Tuning a Minibinder Against a Bacterial Archease Domain

The binder covers a surface of a bacterial archease domain-containing protein made up of one helical face and the strands and loops beside it, where acidic side chains lie among aromatic rings and small nonpolar groups. The binder itself is a helical minibinder of 94 residues.

Target sequence: MDKDNIDYKIIDHTADIGLEVYGKSKEELFLNAARGMFFLITDTQLIPARNKNRKYYTVNSNASNIEDLLVAWLSELLFIHATEFVIFDDYEIHSLTEQMIKSRAGAIKIKGSPYQVVREIKAITYHNLRIFQDRTGRWQANIVFDI

Starting binder sequence: MKEREAIRALIEEMREVRRYIEEKVEDLDDKRAIRVYIRAFYYLEQKLRGVGKRDRPRKEIKEIIREAEEVEDLEEVREKYIEFLEIFEELAED

Modelled complex:
């Protein structure tokens, strides 16, 4: 598996933390945003391993625009993480429009896993959130989290 | 008008979230149960931001969340959730 390309970059601030997220498509951008968020939570690059005991969750969201949709989708993942005590490490986007995402996400229980929660994320903020293509055609977003 | 309808839908979700949380906290100690409730406050406040002005959190909402973070009694955090719901109901009436 080739992992030489950068999919996100951590941007650290005094009272919050951020990610600069990239993707060749909007779907890839969303996937990398979720991967980055759980990297912030665990300080661990999560690589799906064979034979893990995963539970899959249907994670669908609707919003008025693509930025609000990203926040809504990440917020659902964060909420399930907090209420089910799981870490997501596998994502399948089945449909993505400007207003709707249908997805399936796989998670493992924190208890009994090698993963630890090292950072609590309270919320995804809308601070300067924009999803755009840069001059090379790459999709990008800067996401700020409350900690 | 459209914002008001979205807030009413969120109120219904808040009731569903409460029932879901009560199921999830049934086997937890009070400290963990309170933490789950605090995460629900943030989740719902964030959804409210999505239907209104995104860069200015409402003072009443922000204040009640801060008060809830200070609570060490599970019944008291349940009461704060009801206060939280009441704020949303007031928003939906205007």
């Amino acid at each position: 598996m080739d992992k030489d390309n950068i999919d996100y970059k951590i941007i650290d601030h005094t009272a919050d933390i951020g990610l600069e997220v990239y993707g060749k498509s909007k779907e890839e951008l969303f996937l990398n945003a979720a991967r980055g968020m759980f990297f912030l939570i665990t300080d661990t690059q999560l690589i799906p391993a064979r034979n893990k005991n995963r539970k899959y969750y249907t994670v669908n969201s609707n919003a008025s625009n693509i930025e609000d949709l990203l926040v809504a989708w990440l917020s659902e993942l964060l909420f399930i993480h907090a209420t089910e005590f799981v870490i997501f490490d596998d994502y399948e986007i089945h449909s993505l429009t400007e207003q709707m995402i249908k997805s399936r996400a796989g998670a493992i229980k924190i208890k009994g896993s090698p993963y630890q929660v090292v950072r609590e994320i309270k919320a995804i903020t809308y601070h300067n959130l924009r999803i755009f293509q840069d001059r090379t055609g790459r999709w990008q977003a800067n996401i700020v989290f409350d900690i | 008008m459209k914002e008001r309808e979205a807030i009413r839908a969120l109120i219904e979700e808040m009731r569903e979230v409460r029932r879901y949380i009560e199921e999830k906290v049934e086997d937890l100690d009070d400290k963990r149960a309170i933490r789950v409730y605090i995460r629900a406050f943030y989740y719902l406040e964030q959804k409210l931001r999505g239907v209104g002005k995104r860069d200015r959190p409402r003072k009443e909402i922000k204040e009640i969340i801060r008060e809830a973070e200070e609570v060490e009694d599970l019944e008291e955090v349940r009461e704060k959730y009801i206060e939280f719901l009441e704020i949303f109901e007031e928003l939906a009436e205007d």

All structures here are predicted, and every binding outcome is computed from them rather than measured. Each variant applies edits to the baseline, the best binder so far.

1. Valine 17 and valine 36 both change to isoleucine, and glycine 50 to glutamine. Binder Val36 rests on target Phe85, while binder Val17 and Gly50 only graze target Phe79 and Tyr126, respectively. How would these edits change engagement with the target? Result: They strengthen predicted engagement, and all three enter the baseline. Binder Ile17 settles against target Phe79, displacing binder Tyr20 from that contact, and binder Ile36 stays on target Phe85. Binder Gln50 lies against target Asp68 and hydrogen-bonds to its backbone and to target Tyr126. The larger side chains probably close gaps, though no edit can be credited alone.

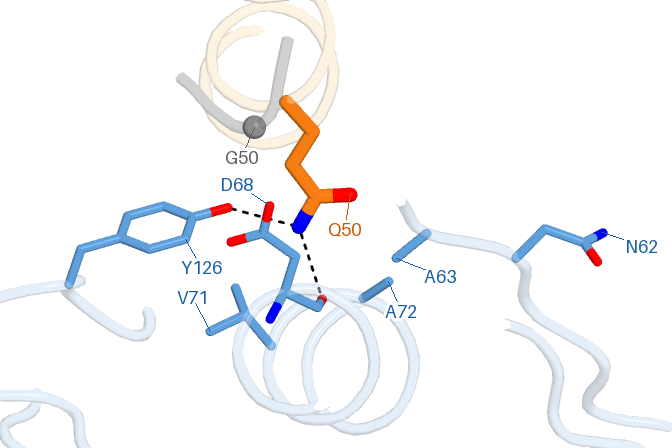
Glycine 50 to glutamine, with the old side chain gray, the new one orange, and target residues including Asp68 and Tyr126 blue. The close-ups each come from a single predicted structure, whose polar contacts are dashed; some don't hold up in repeat predictions, and the text doesn't count them.

2. Arginine 35 changes to alanine, glutamine 46 to glutamate, and glutamate 69 to glutamine. In order, the old residues brush target Glu120, rest on target Val71, and form a salt bridge with target Lys122. True or false: these edits would cost some binding. Result: True, much predicted binding is lost. Binder Ala35 has no steady partner and the bridge to target Lys122 disappears, although binder Glu46 hydrogen-bonds to target Tyr126. The lost charge pair, or the cost of partly burying a carboxylate, may outweigh the new bonds.

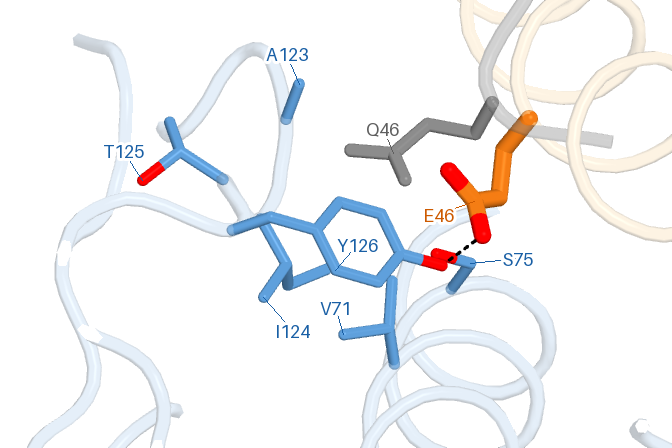
Glutamine 46 to glutamate, shown with target Val71, Ile124 and Tyr126.

3. Alanine 40, which just reaches target Phe79, changes to phenylalanine, and tyrosine 42, lying on target Lys122 and Ala123, to tryptophan. How would binding shift? Result: It is predicted to weaken sharply. Both new rings pack against those same partners, while binder Gln50 stops packing against target Asp68. The added bulk may disturb how the binder's second helix sits.

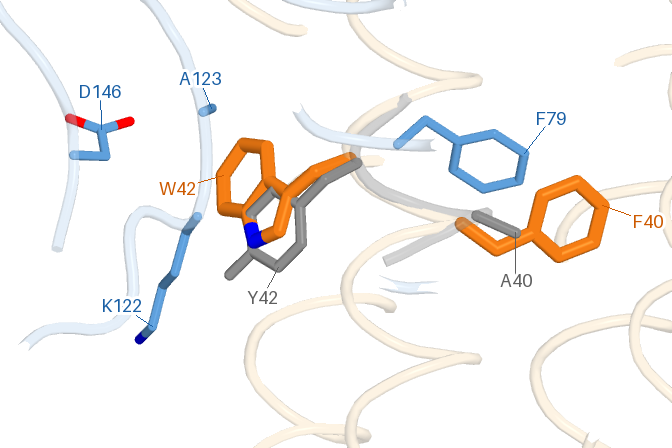
Tyrosine 42 to tryptophan and alanine 40 to phenylalanine, with target Phe79, Lys122 and Ala123.

4. Tyrosine 20 changes to phenylalanine and glutamine 50 to leucine. The tyrosine touches target Thr83 and hydrogen-bonds to target Glu84; the glutamine bonds to target Asp68 and Tyr126. Would you keep this variant or drop it? Result: Drop it; modelled binding suffers. Binder Phe20 still meets target Thr83, and binder Leu50 fits against target Asp68, Ala72 and Tyr126, but neither side chain can hydrogen-bond. Extra packing apparently does not repay that loss.

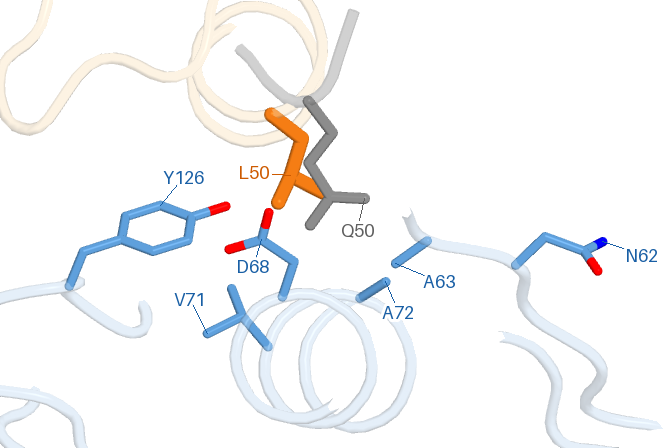
Glutamine 50 to leucine, beside target Asp68, Ala72 and Tyr126.

5. Arginine 39 changes to tyrosine and tyrosine 43 to isoleucine. The arginine touches target Ala82 and pairs with target Glu120. Binder Tyr43 covers target Ser75, Glu76 and Phe79, hydrogen-bonding to the glutamate. How would engagement change? Result: It weakens greatly in the prediction. Binder Tyr39 gives up the salt bridge but reaches target Leu78, Ile121 and Lys122, while binder Ile43 loses target Glu76. That loss is a plausible cause, though crowding at binder position 39 could contribute.

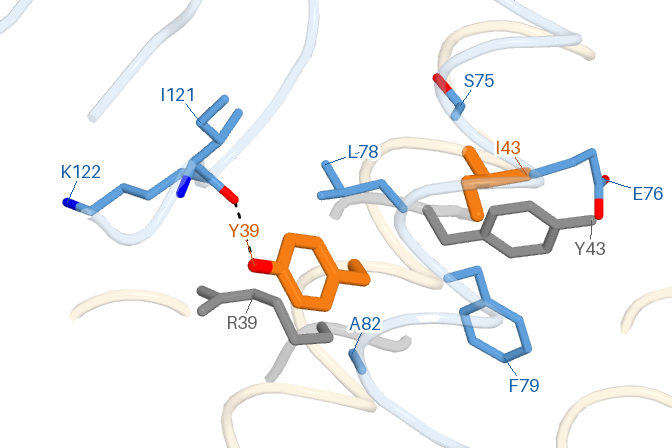
Arginine 39 to tyrosine and tyrosine 43 to isoleucine, with target Glu76, Phe79, Ala82 and Ile121.

6. Isoleucine 17 changes to arginine and alanine 40 to valine. The isoleucine presses on target Phe79, which the alanine only skims. True or false: binding would suffer. Result: True, computed binding falls steeply. Both new residues contact target Phe79, and binder Arg17 forms a salt bridge with target Glu76. However, binder Lys47 loses its own bridge to that glutamate, and binder Tyr43 no longer packs against it. The arginine may be competing for a partner already well served.

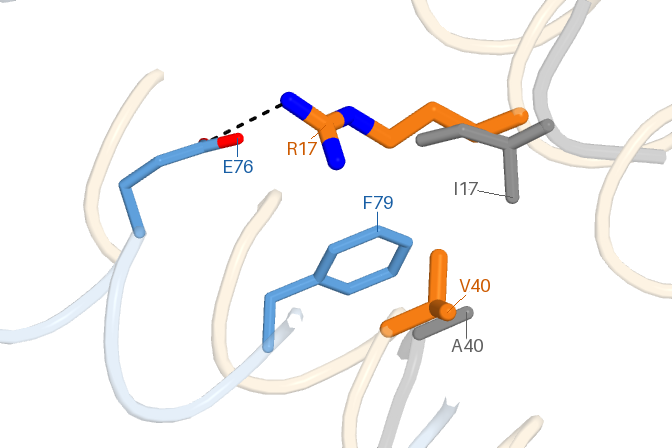
Isoleucine 17 to arginine and alanine 40 to valine, near target Glu76 and Phe79.

7. Arginine 32 changes to lysine, and isoleucine 36 and tyrosine 43 both to leucine. The arginine grazes target Phe85, the isoleucine sits on it, and the tyrosine spans target Ser75, Glu76 and Phe79. How would binding shift? Result: It is expected to weaken severely. Binder Lys32 finds no steady contact, binder Leu36 moves to target Thr83, and binder Leu43 loses target Glu76. The missing tyrosine hydrogen bond is again a suspect, along with reduced coverage of target Phe85.

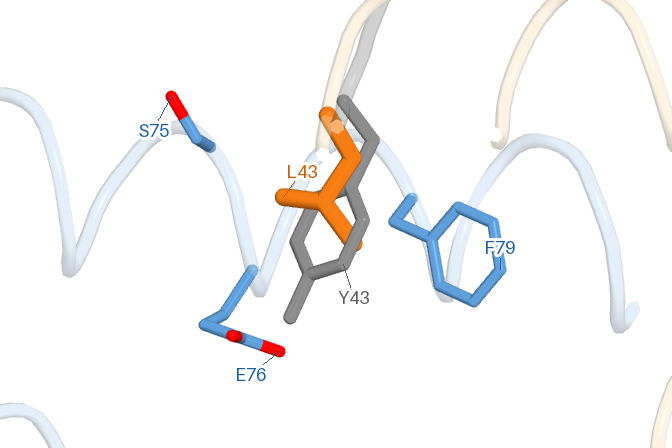
Tyrosine 43 to leucine, facing target Ser75, Glu76 and Phe79.

8. Glutamine 46 changes to phenylalanine, glutamine 50 to asparagine, and glycine 52 to arginine. The first touches target Val71, the second bonds to target Asp68 and Tyr126, and the third has no steady partner. Keep or drop? Result: Drop it; predicted binding suffers badly. Binder Phe46 spreads over target Val71, Ala72, Ser75 and Tyr126, while binder Arg52 stays unengaged. Binder Asn50 retains the bond to target Tyr126 but loses the one to the backbone of target Asp68, probably because it is a carbon shorter. Either that or the bulky ring could be responsible.

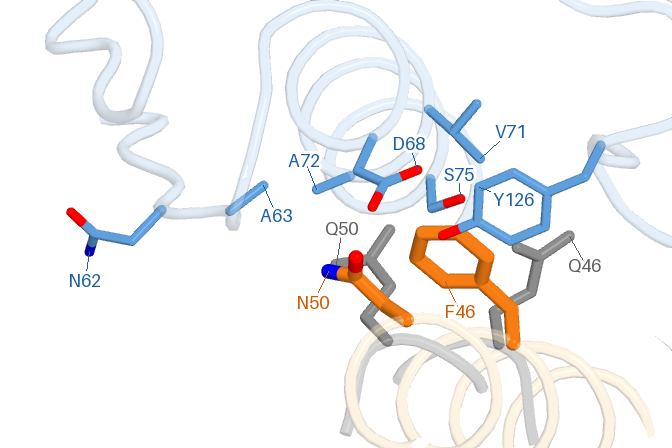
Glutamine 46 to phenylalanine and glutamine 50 to asparagine, with target Asp68, Val71, Ser75 and Tyr126.

9. Tyrosine 42, on target Lys122 and Ala123, changes to glutamate, and glutamine 46, on target Val71, to aspartate. How would these edits change engagement? Result: They greatly weaken predicted engagement. The binder can no longer be placed reliably, so its contacts are unknown. Added negative charge may be poorly tolerated against an already acidic surface.

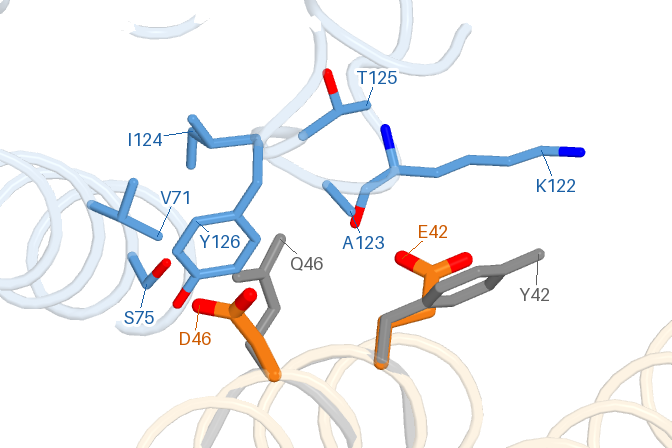
Glutamine 46 to aspartate and tyrosine 42 to glutamate, laid onto the baseline's pose beside target Val71, Lys122 and Ala123.

10. Isoleucine 36 and arginine 39 both change to leucine, and tyrosine 43 to histidine. Their partners include target Phe85, Glu120 and Glu76, respectively. True or false: some binding would be lost. Result: True, and the modelled loss is large. Binder His43 still hydrogen-bonds to target Glu76 but leaves target Ser75. Binder Leu36 shifts to target Ala82 and Thr83, and binder Leu39 to target Phe79 and Lys122. Farther away, binder Lys24 and Gln50 lose their bonds to target Glu84 and Asp68, respectively, suggesting that the whole interface has slipped.

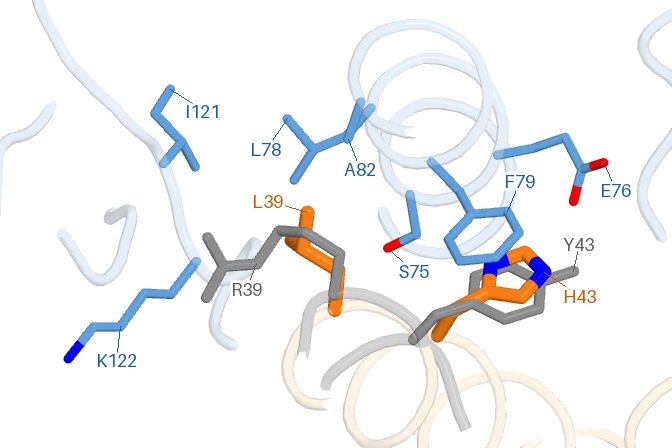
Arginine 39 to leucine and tyrosine 43 to histidine, with target Glu76, Phe79 and Lys122.

11. Tyrosine 20, which contacts target Thr83 and Glu84, changes to glutamate, and tyrosine 42, against target Lys122 and Ala123, to phenylalanine. How would binding shift? Result: Predicted binding stays about the same, and the baseline stands. Binder Glu20 makes no lasting contact, while binder Phe42 keeps both partners. This suggests that the ring matters more than the hydroxyl at binder position 42, and that binder Tyr20 is dispensable, which points to the glutamine edit as the likelier problem in variant 4.

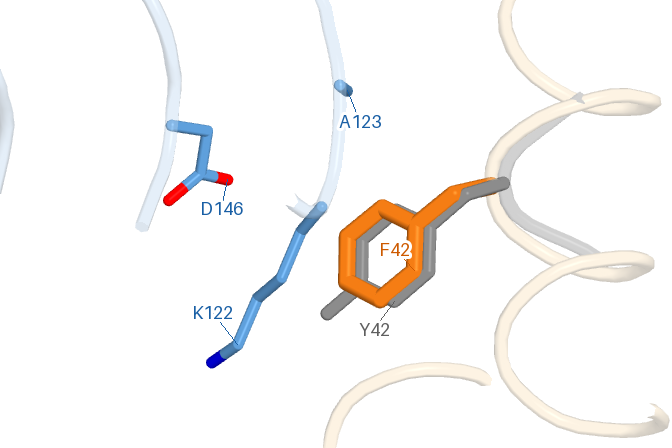
Tyrosine 42 to phenylalanine, beside target Lys122, Ala123 and Asp146.

12. Isoleucine 21 changes to leucine and glutamate 45 to alanine. Neither old residue touches the target consistently. Would you keep this variant or drop it? Result: Keep it; predicted binding improves, and both edits join the baseline. Binder Leu21 lightly brushes target Phe79 and Thr83, binder Ala45 remains unengaged, and binder Gln50 now also packs against target Tyr126. These small contact changes explain little. Alanine's preference for helices, or the removal of a negative charge, may help.

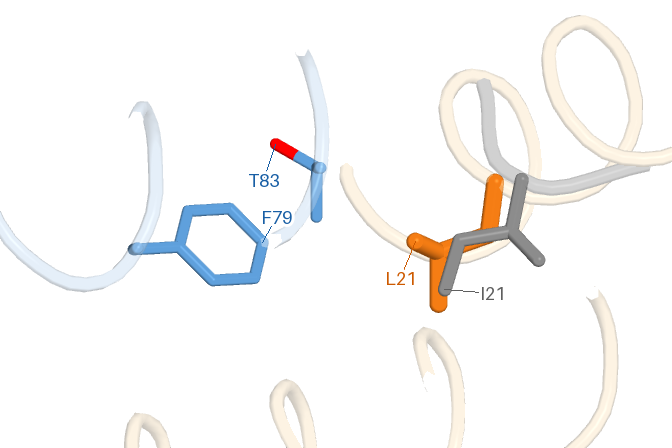
Isoleucine 21 to leucine, near target Phe79 and Thr83.

13. Tyrosine 42, resting on target Lys122 and Ala123, changes to arginine, and glutamate 93, with no steady target contact, to glycine. How would engagement change? Result: Computed engagement weakens sharply. Binder Arg42 brings a positive charge next to target Lys122, whose salt bridge with binder Glu69 disappears. Repulsion is the likely reason, since a neutral ring can lie along a lysine without that penalty.

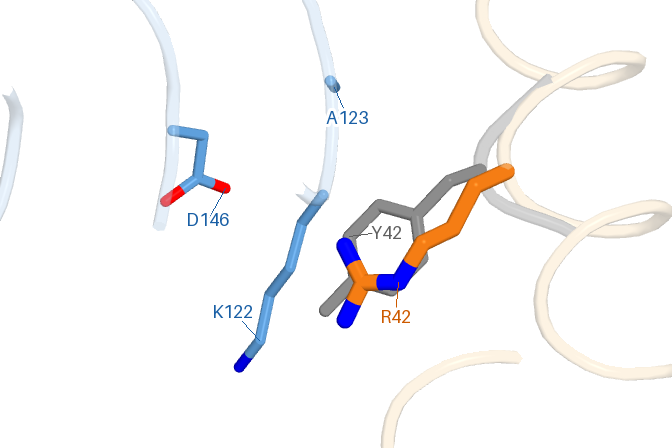
Tyrosine 42 to arginine, with target Lys122, Ala123 and Asp146.

14. Alanine 40, now against target Phe79, changes to phenylalanine, and glutamine 46 to leucine. In this baseline the glutamine touches target Val71 and hydrogen-bonds to the backbone of target Ile124. True or false: these edits would cost binding. Result: True, predicted binding declines. Binder Leu46 meets target Val71 and Tyr126 but cannot make the backbone bond. Binder Phe40 stays on target Phe79, while binder Tyr20 leaves target Thr83. Both the lost bond and the extra bulk may matter.

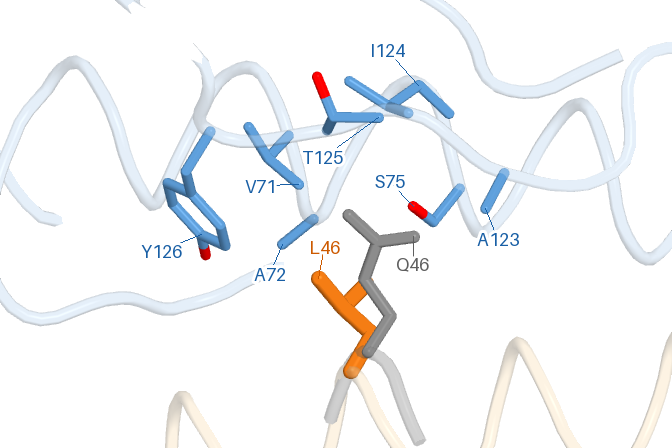
Glutamine 46 to leucine, among target Val71, Ile124 and Tyr126.

15. Methionine 14 and arginine 39 both change to alanine. The methionine has no steady target contact; the arginine leans on target Ala82 and forms a salt bridge with target Glu120. How would binding shift? Result: It is predicted to strengthen, and both edits are carried forward. Binder Ala39 only grazes target Phe79 and Ala82, and binder Ala40 stops packing against target Phe79, so the contacts do not explain the gain. A small residue at binder position 39 may let the helix sit more comfortably, but neither edit was tried alone.

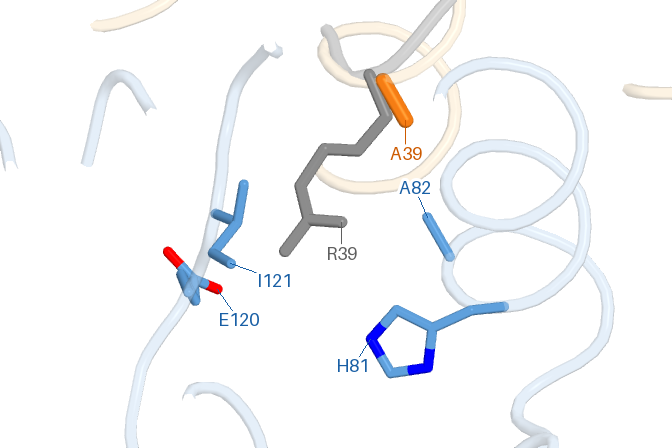
Arginine 39 to alanine, shown with target Ala82 and Glu120.

The best design overall is variant 15, predicted to bind far better than the start, with a confidently modelled interface. It carries binder Ile17, Ile36 and Gln50 from variant 1, Leu21 and Ala45 from variant 12, and its own Ala14 and Ala39.

Final binder sequence: MKEREAIRALIEEAREIRRYLEEKVEDLDDKRAIRIYIAAFYYLAQKLRQVGKRDRPRKEIKEIIREAEEVEDLEEVREKYIEFLEIFEELAED

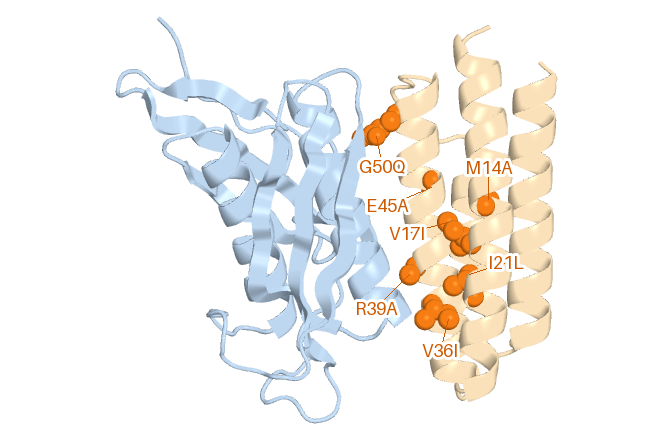
The final complex, with the target pale blue, the binder pale orange, and side chains that differ from the start as orange spheres.

The predictions favor an interface carried mainly by the binder's second helix, although grouped edits make each preference an inference. They favor tyrosine at binder position 43, covering target Phe79 while bonding to target Glu76, and tyrosine or phenylalanine at 42, along target Lys122. Glutamines suit binder positions 46 and 50, where their neutral amides reach the backbone of target Ile124 and Asp68. Isoleucines suit binder positions 17 and 36, against target Phe79 and Phe85. Around these, binder Lys24, Arg35, Lys47 and Glu69 pair with target Glu84, Glu120, Glu76 and Lys122, respectively.

The predictions also favor keeping binder positions 39 and 40 small, and avoiding charge at 17, 42 and 46, tryptophan at 42, and nonpolar replacements at 43, 46 and 50. On this surface, extra packing does not appear to make up for losing a well-placed hydrogen bond.